# Designing a nanobody against a BolA-family regulator: residue by residue

The chemical problem here is a crowded, mostly polar site. The target surface mixes several arginines and histidines with a few acidic residues, and small greasy patches sit between them. It also has a strand whose backbone can pair with a binder loop. A good binder has to handle positive charge, cover the greasy spots and keep its loop in register with that strand.

The target is a BolA family transcriptional regulator from Alphaproteobacteria, and the sequence may be one domain of it. The binder is a nanobody that makes most of its contacts through its third variable loop, CDR3. Nothing here is measured: a computational model predicts the interfaces and scores them, so structures and binding changes alike are computed. Numbering runs sequentially along each chain, not by an antibody scheme.

Target sequence: MTVKKNIEKKLNNQLQPTLLEVIDESALHAGHAHSRPEGETHFRVRVASSAFNDISRIAAHRMVHDIIKDELSGPIHALSLETIKP

Starting nanobody, the first parent sequence: QVQLVESGGGLVQAGGSLRLSCAASGNIDNIDSMGWYRQTPGSQRELVATIKVIRGSFAGNTNYVDSVKGRFTISGDNAKNTVYLQMSSLKPEDTAVYYCNLDLKIEGMPSKLSYWGQGTQVTVSS

Predicted complex (target, then binder):
Amino acid sequence: MTVKKNIEKKLNNQLQPTLLEVIDESALHAGHAHSRPEGETHFRVRVASSAFNDISRIAAHRMVHDIIKDELSGPIHALSLETIKP
Amino acid sequence: QVQLVESGGGLVQAGGSLRLSCAASGNIDNIDSMGWYRQTPGSQRELVATIKVIRGSFAGNTNYVDSVKGRFTISGDNAKNTVYLQMSSLKPEDTAVYYCNLDLKIEGMPSKLSYWGQGTQVTVSS
């Protein structure tokens, strides 16, 4: 299972999002120090979930970070994240 | 609270030019980068151009998708916290909604807070 697919699975299971976009931006950073032969090191995520209601944007950000912490501590070198209250 | 206000979109004939603007306001002390993305129906947003912010200045590296290199230029005005996309030699395949993006650094976290504008339509007719 690709890193992208694994992120999508975890976020779908934990957040039940009404919007989920997971974009692999690694090709835009080819040749940078963080590039891998397999790619999948730079991601941009947009996620909308009612799980973010009544919490701060920073708290929502940490919630997502915790859900995909294995990927963030492993293959992912950069993450840009938008959390959206539906 | 971050606001991004895009302007400059519209209808233009192929070969023409447009200049998009995006003004940023609110809690924007820690900008990592700003950029332009575009989207056609049924697709995810794709990068068009980015510019890194170094010490509060739009003096960092720029990056472009290959299809716009030589035709589009991203630049910034530090005093106005505004980025521009100068689009020249426009082609029908450049037709899309163009979104302004801003990534903020978060102290103590490796990830960036990403903010998006409402989008501005660019339509290039043959």

## Asp103→Trp + Tyr115→Val

Should Asp103→Trp + Tyr115→Val be made, predicted recognition of the target will deteriorate badly. The parent sequence stays. Both positions are in CDR3. Asp103 forms a salt bridge with target Arg44 and a hydrogen bond to Ser80, while Tyr115 rests against Arg57. The model places neither new side chain confidently. Trp has no negative charge to offer Arg44, which may be part of the cost, but the share due to Val115 is unresolved.

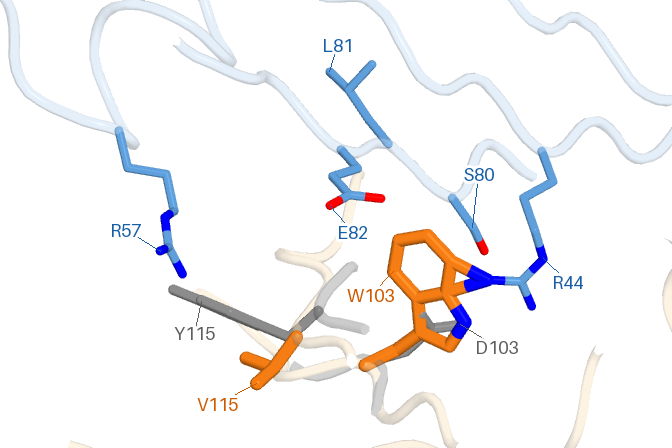
Asp103→Trp and Tyr115→Val near target Arg44, Arg57, Ser80, Leu81 and Glu82, with the old side chains gray, the new ones orange and the target blue. Dashes in these pictures mark polar contacts in a single prediction; the description keeps to bonds found in a majority of the models.

## Leu113→Met

With Leu113→Met, the association of this binder with the target seems to improve, according to the model. This design becomes the parent sequence. In CDR3, Leu113 touches target Arg57 and His61. Met113 keeps both and adds Ile58, while the binder's Lys112 gains contact with Ser80. The likely reason is that Met is flexible and nonpolar, so it can cover more of this mixed surface.

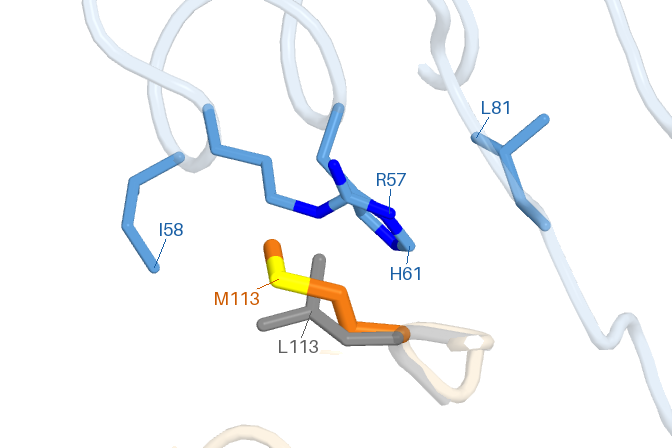
Leu113→Met with target Arg57, Ile58, His61 and Leu81.

## Ile106→Val + Pro110→Lys

Summary line: Ile106→Val + Pro110→Lys and binding to the target. Predicted direction: upward. The pair is carried forward. Both sit in CDR3. Position 106 trades contact with target His61 for Ile58. Pro110 only rests against His65, whereas the Lys110 side chain hydrogen-bonds to the backbone of Leu72 and Ile76 and touches His77. A few contacts made by Gln44, Arg45 and Lys112 disappear. Lys brings a long polar side chain that Pro lacks, which may help, though the two replacements are not separated.

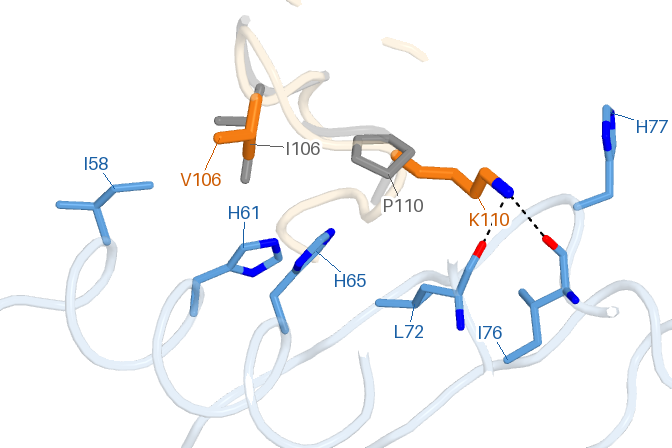
Pro110→Lys and Ile106→Val with target Ile58, His61, His65, Leu72, Ile76 and His77.

## Ser111→His + Lys112→Phe

Entry for the Ser111→His + Lys112→Phe variant of this binder. Predicted verdict: impaired binder. The parent sequence stays. In CDR3, Ser111 hydrogen-bonds to target His61 and touches Leu79. His111 loses that bond and sits against His65 and Leu79. Phe112 keeps the backbone pairing with Leu79 and Leu81 and adds Ser80. Nearby, Val106 loses Ile58 and Met109 loses His65. The bulkier side chains may be disturbing these neighbors, but which one matters is unclear.

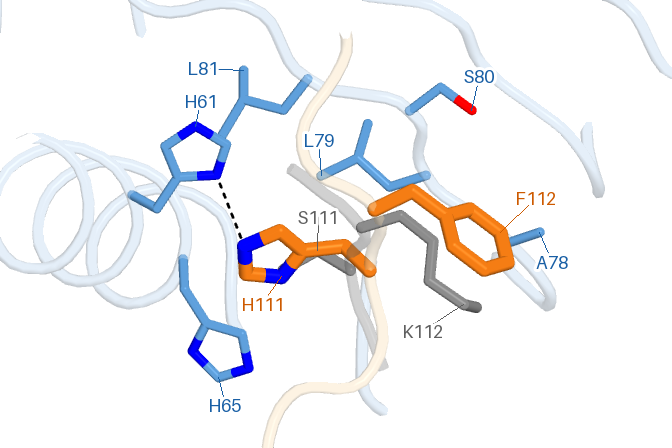
Lys112→Phe and Ser111→His with target His61, His65, Ala78, Leu79, Ser80 and Leu81.

## Ser57→Arg

The predicted affinity of the Ser57→Arg variant, set against the parent sequence, comes out about even. The parent sequence stays. The binder's residue 57 is in CDR2, and neither Ser nor Arg makes a steady contact with the target. A side chain that stays clear of the interface would be expected to change little, even when it gains a charge.

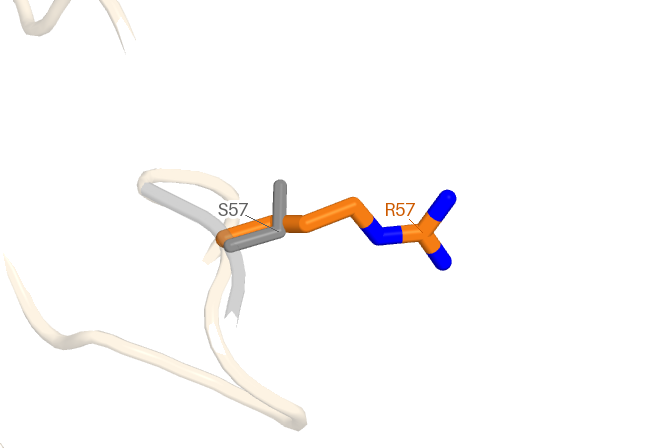
Ser57→Arg, with no target residue close enough to be drawn.

## Met109→Trp + Tyr115→Glu

Should Met109→Trp + Tyr115→Glu be made, recognition of the target will deteriorate, the model predicts. The parent sequence stays. In CDR3, Trp109 touches the same target residues as Met109: His61, Arg62 and His65. Glu115 replaces the Tyr contact with a salt bridge to Arg57. The one listed loss is Val106's contact with Ile58. These contacts do not really explain the decline, and the new salt bridge evidently does not make up for it.

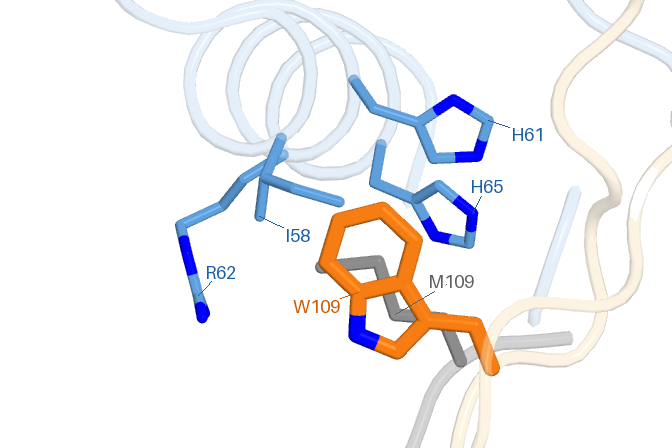
Met109→Trp with target Ile58, His61, Arg62 and His65.

## Met113→His

With Met113→His, the modelled association of this binder with the target seems to deteriorate sharply. The parent sequence stays. His113 still touches target Arg57 and gains a hydrogen bond to His61, but it loses Ile58. Val106 also leaves Ile58, Met109 leaves Arg62, and Gln44 shifts from Ile23 to Glu21. The inference is that His, being more polar than Met, is a poor exchange beside a greasy residue, even with an extra hydrogen bond.

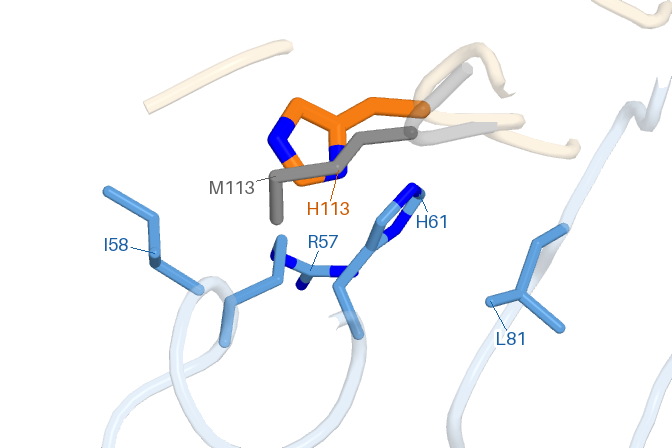
Met113→His with target Arg57, Ile58, His61 and Leu81.

## Asp103→Phe + Ser111→Asp

Summary line: Asp103→Phe + Ser111→Asp and binding to the target. Predicted direction: steeply downward. The parent sequence stays. Asp103 loses its salt bridge with target Arg44 and its hydrogen bond to Ser80, and Ser111 loses its links to His61 and Leu79. Neither replacement is placed confidently. Phe cannot supply the charge that pairs with Arg44, a plausible part of the loss, but Asp111's share cannot be separated.

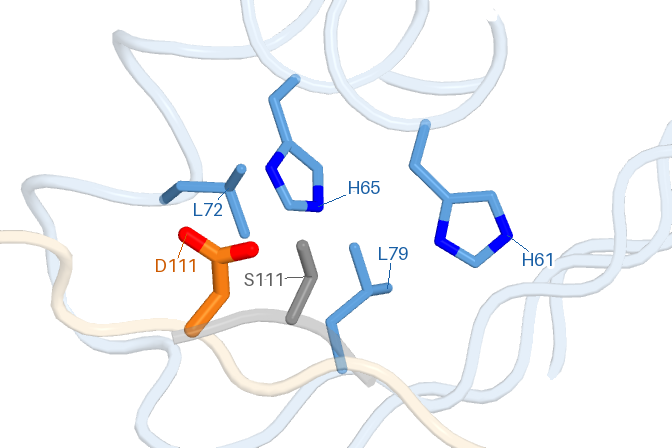
Ser111→Asp with target His61, His65, Leu72 and Leu79.

## Ser111→Thr + Met113→Tyr

Entry for the Ser111→Thr + Met113→Tyr variant of this binder. Predicted verdict: roughly equivalent binder. The parent sequence stays. Thr111 gives up the hydrogen bond to target His61 but touches Leu72 and Leu79. Tyr113 keeps Arg57 and His61 and loses Ile58. Lys110 gains a backbone pairing with Leu79, while Val106 and Met109 lose contacts. Gains and losses may simply offset each other.

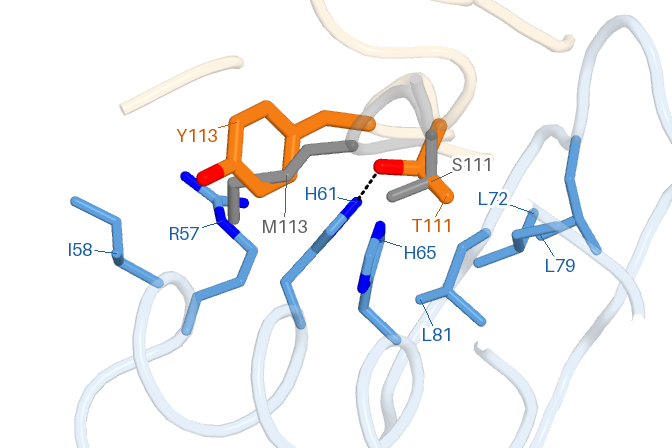
Met113→Tyr and Ser111→Thr with target Arg57, Ile58, His61, His65, Leu72, Leu79 and Leu81.

## Ser111→Ala + Tyr115→Trp

The predicted affinity of the Ser111→Ala + Tyr115→Trp variant, set against the parent sequence, comes out ahead. It becomes the new parent sequence. Ala111 loses contact with target Leu79, yet its backbone now hydrogen-bonds to His61. Trp115 stays against Arg57, as Tyr did, and Lys110's backbone gains a hydrogen bond to His65. Trp's larger aromatic surface may suit a positively charged neighbor, but the two replacements are not tested apart.

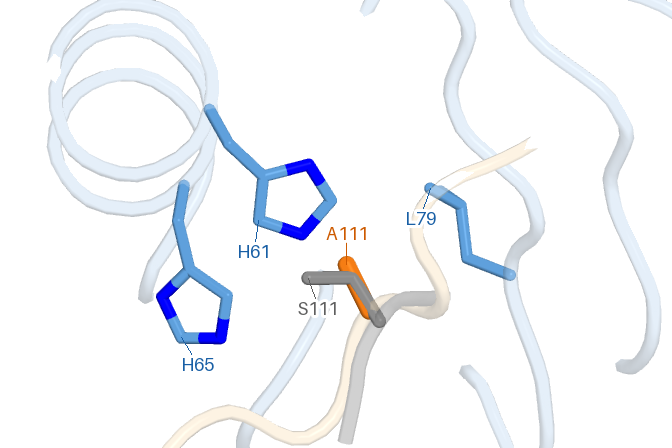
Ser111→Ala with target His61, His65 and Leu79.

## Arg55→Asp + Lys112→His

Should Arg55→Asp + Lys112→His be made, predicted recognition of the target will continue nearly unaltered. The parent sequence stays. Residue 55, in CDR2, has no steady target contact as either Arg or Asp. His112, in CDR3, keeps the same backbone pairing with target Leu79 and Leu81. That fits the result, since backbone bonds do not depend directly on which side chain is present.

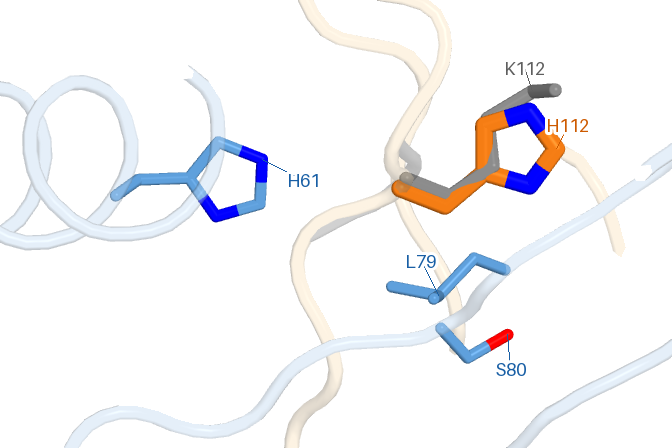
Lys112→His with target His61, Leu79 and Ser80.

## Lys110→Asn + Ala111→Gly

With Lys110→Asn + Ala111→Gly, the association of this binder with the target seems to deteriorate greatly, by the model's estimate. The parent sequence stays. Asn110 keeps its backbone bond to target His65 but loses the side-chain bonds to the backbone of Leu72 and Ile76, along with the His77 contact. Gly111 loses its backbone bond to His61 and leaves only faint contacts. Asn is shorter than Lys, which may explain the lost reach, though Gly could contribute too.

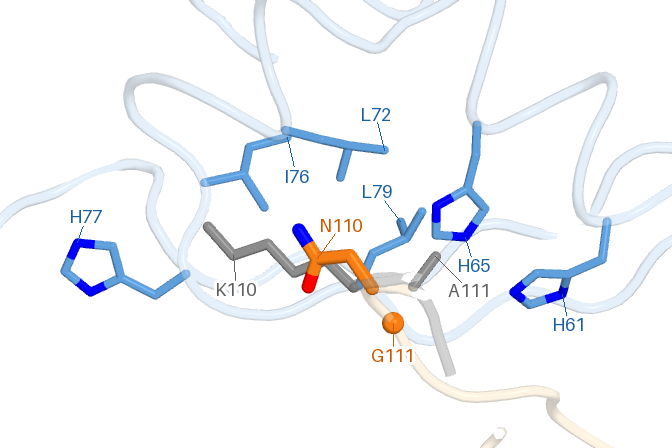
Lys110→Asn and Ala111→Gly with target His61, His65, Leu72, Ile76, His77 and Leu79.

## Asp103→Lys + Ser114→Arg

Summary line: Asp103→Lys + Ser114→Arg and binding to the target. Predicted direction: steeply downward. The parent sequence stays. Ser114, in CDR3, hydrogen-bonds to target Arg44, touches Ser80, Leu81 and Glu82, and uses its backbone to bond Arg57 and Leu81. Neither new side chain is placed confidently. Both bring positive charge close to Arg44, so repulsion is a reasonable inference.

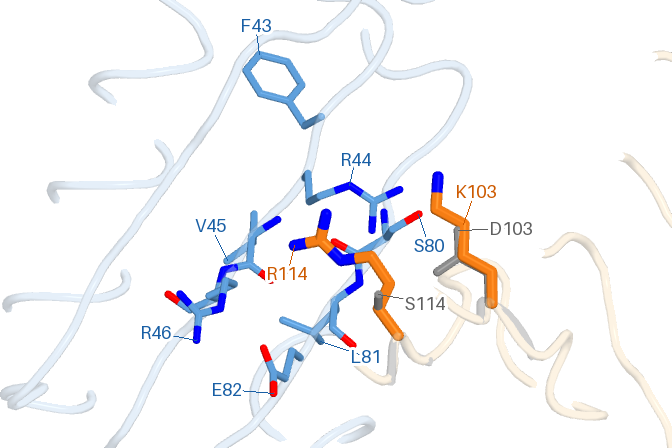
Ser114→Arg and Asp103→Lys laid onto the earlier design's pose, with target Phe43, Arg44, Val45, Arg46, Ser80, Leu81 and Glu82.

## Asp103→Gly

Entry for the Asp103→Gly variant of this binder. Predicted verdict: severely impaired binder. The parent sequence stays. Gly103 has no side chain to replace the salt bridge with target Arg44 or the bond to Ser80. Tyr37 and Asn101 also lose their hydrogen bonds to Arg44, and Tyr37 no longer rests against Glu25. As a lone replacement, this ties the loss to position 103, probably through the missing acidic group.

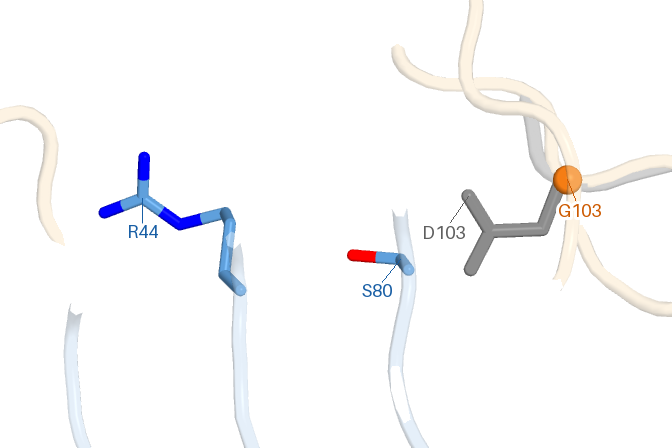
Asp103→Gly with target Arg44 and Ser80.

## Asp103→Ala + Lys110→Pro

The predicted affinity of the Asp103→Ala + Lys110→Pro variant, set against the parent sequence, comes out behind. The parent sequence stays. Ala103 makes no steady contact, and the Tyr37 and Asn101 bonds to target Arg44 vanish again. Pro110 rests on His65 but loses the bonds to Leu72 and Ile76. Small gains appear at Arg45, Ala111 and Lys112. Both replacements remove polar side chains that were bonded to the target, a likely but shared cause.

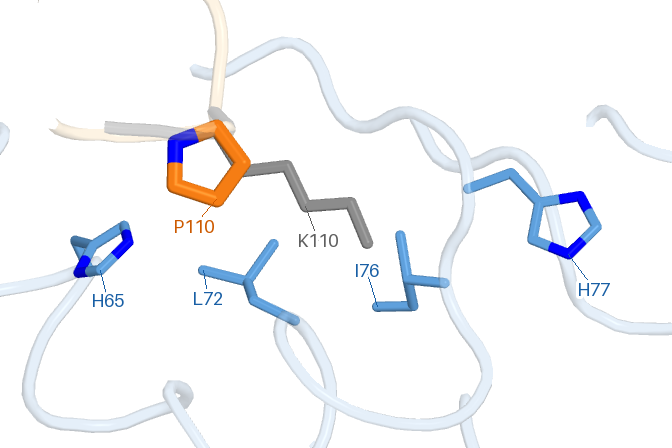
Lys110→Pro with target His65, Leu72, Ile76 and His77.

## Asp103→Asn + Ser114→Thr

Should Asp103→Asn + Ser114→Thr be made, recognition of the target will continue about unaltered, the model predicts. The parent sequence stays. This is surprising, because Asn103 only grazes target Ser80, and the hydrogen bonds to Arg44 from Tyr37, Asn101 and residue 114 are gone. Thr114 keeps its backbone bonds to Arg57 and Leu81. The contacts do not explain why so little changes; both replacements are at least modest in size and uncharged.

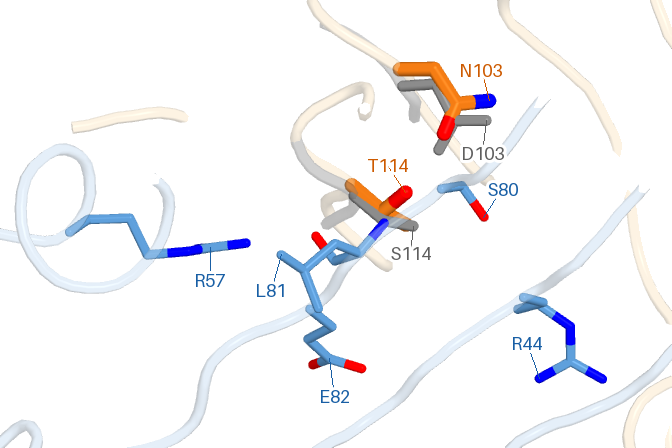
Ser114→Thr and Asp103→Asn with target Arg44, Arg57, Ser80, Leu81 and Glu82.

## Asp103→Gly + Ser114→Phe

With Asp103→Gly + Ser114→Phe, the modelled association of this binder with the target seems to deteriorate heavily. The parent sequence stays. Phe114 touches target Arg44 and Ser80 and keeps the backbone bonds to Arg57 and Leu81, but it loses contact with Glu82. Gly103 alone already carries a large predicted penalty, and the aromatic ring at 114 does not appear to rescue it.

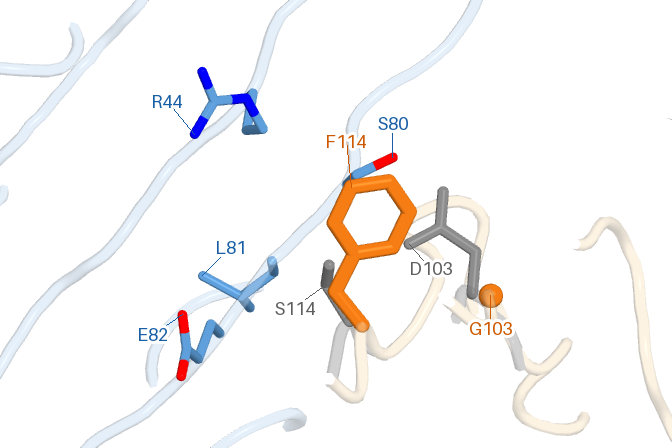
Ser114→Phe and Asp103→Gly with target Arg44, Ser80, Leu81 and Glu82.

## Asp103→Glu + Ser114→Asn

Summary line: Asp103→Glu + Ser114→Asn and binding to the target. Predicted direction: downward. The parent sequence stays. Glu103 keeps the charge and the bond to target Ser80 but not the salt bridge with Arg44. Asn114 gains side-chain bonds to Ser80 and the Leu81 backbone while losing the one to Arg44. Glu is longer than Asp, so the acid's size may matter as well as its charge, though Asn114 may share the blame.

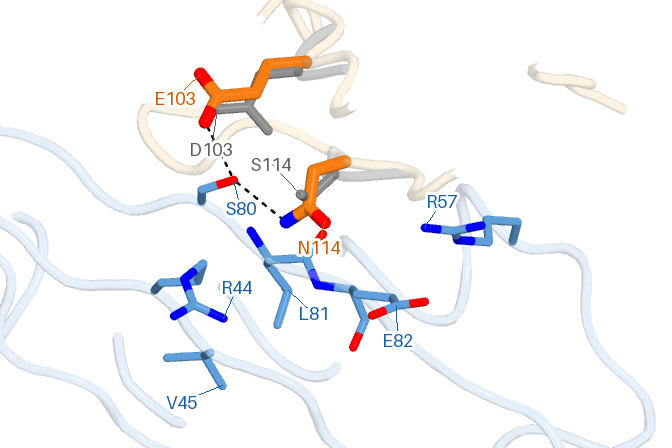
Ser114→Asn and Asp103→Glu with target Arg44, Val45, Arg57, Ser80, Leu81 and Glu82.

## The best design and what this target wants

The best design combines Ile106→Val, Pro110→Lys, Ser111→Ala, Leu113→Met and Tyr115→Trp. It is predicted to bind far better than the start, with moderate confidence in its interface.

Final sequence: QVQLVESGGGLVQAGGSLRLSCAASGNIDNIDSMGWYRQTPGSQRELVATIKVIRGSFAGNTNYVDSVKGRFTISGDNAKNTVYLQMSSLKPEDTAVYYCNLDLKVEGMKAKMSWWGQGTQVTVSS

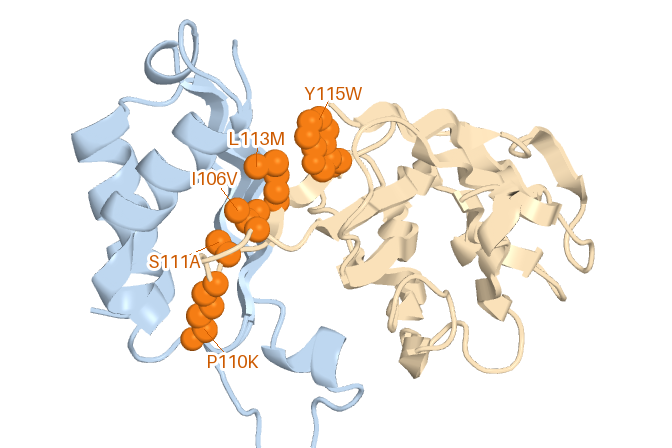
The whole final complex, with the target pale blue, the binder pale orange and the side chains that differ from the start as orange spheres.

The predictions favor Asp at 103, facing target Arg44 and Ser80. Gly there is costly on its own, and Trp, Phe, Lys, Ala and Glu appear only in weakened designs. Asn, paired with Thr114, holds even, so the charge may not be indispensable.

At 113, a flexible nonpolar side chain is favored near Arg57, Ile58 and His61: Met beats Leu, and His is best avoided. At 110, a long polar Lys is favored for reaching the backbone of Leu72 and Ile76, though it was never tested alone. Position 111 seems to favor something small such as Ala, but Gly falls in a poor pair. At 115, aromatic Trp beside Arg57 looks promising; Val and Glu appear only in weakened pairs.

Ser114 and Lys112 hold the loop to the target strand largely through backbone bonds. Small Ser or Thr is the safer choice at 114, and 112 accepts His. CDR2 positions 55 and 57 offer little leverage with the replacements tried.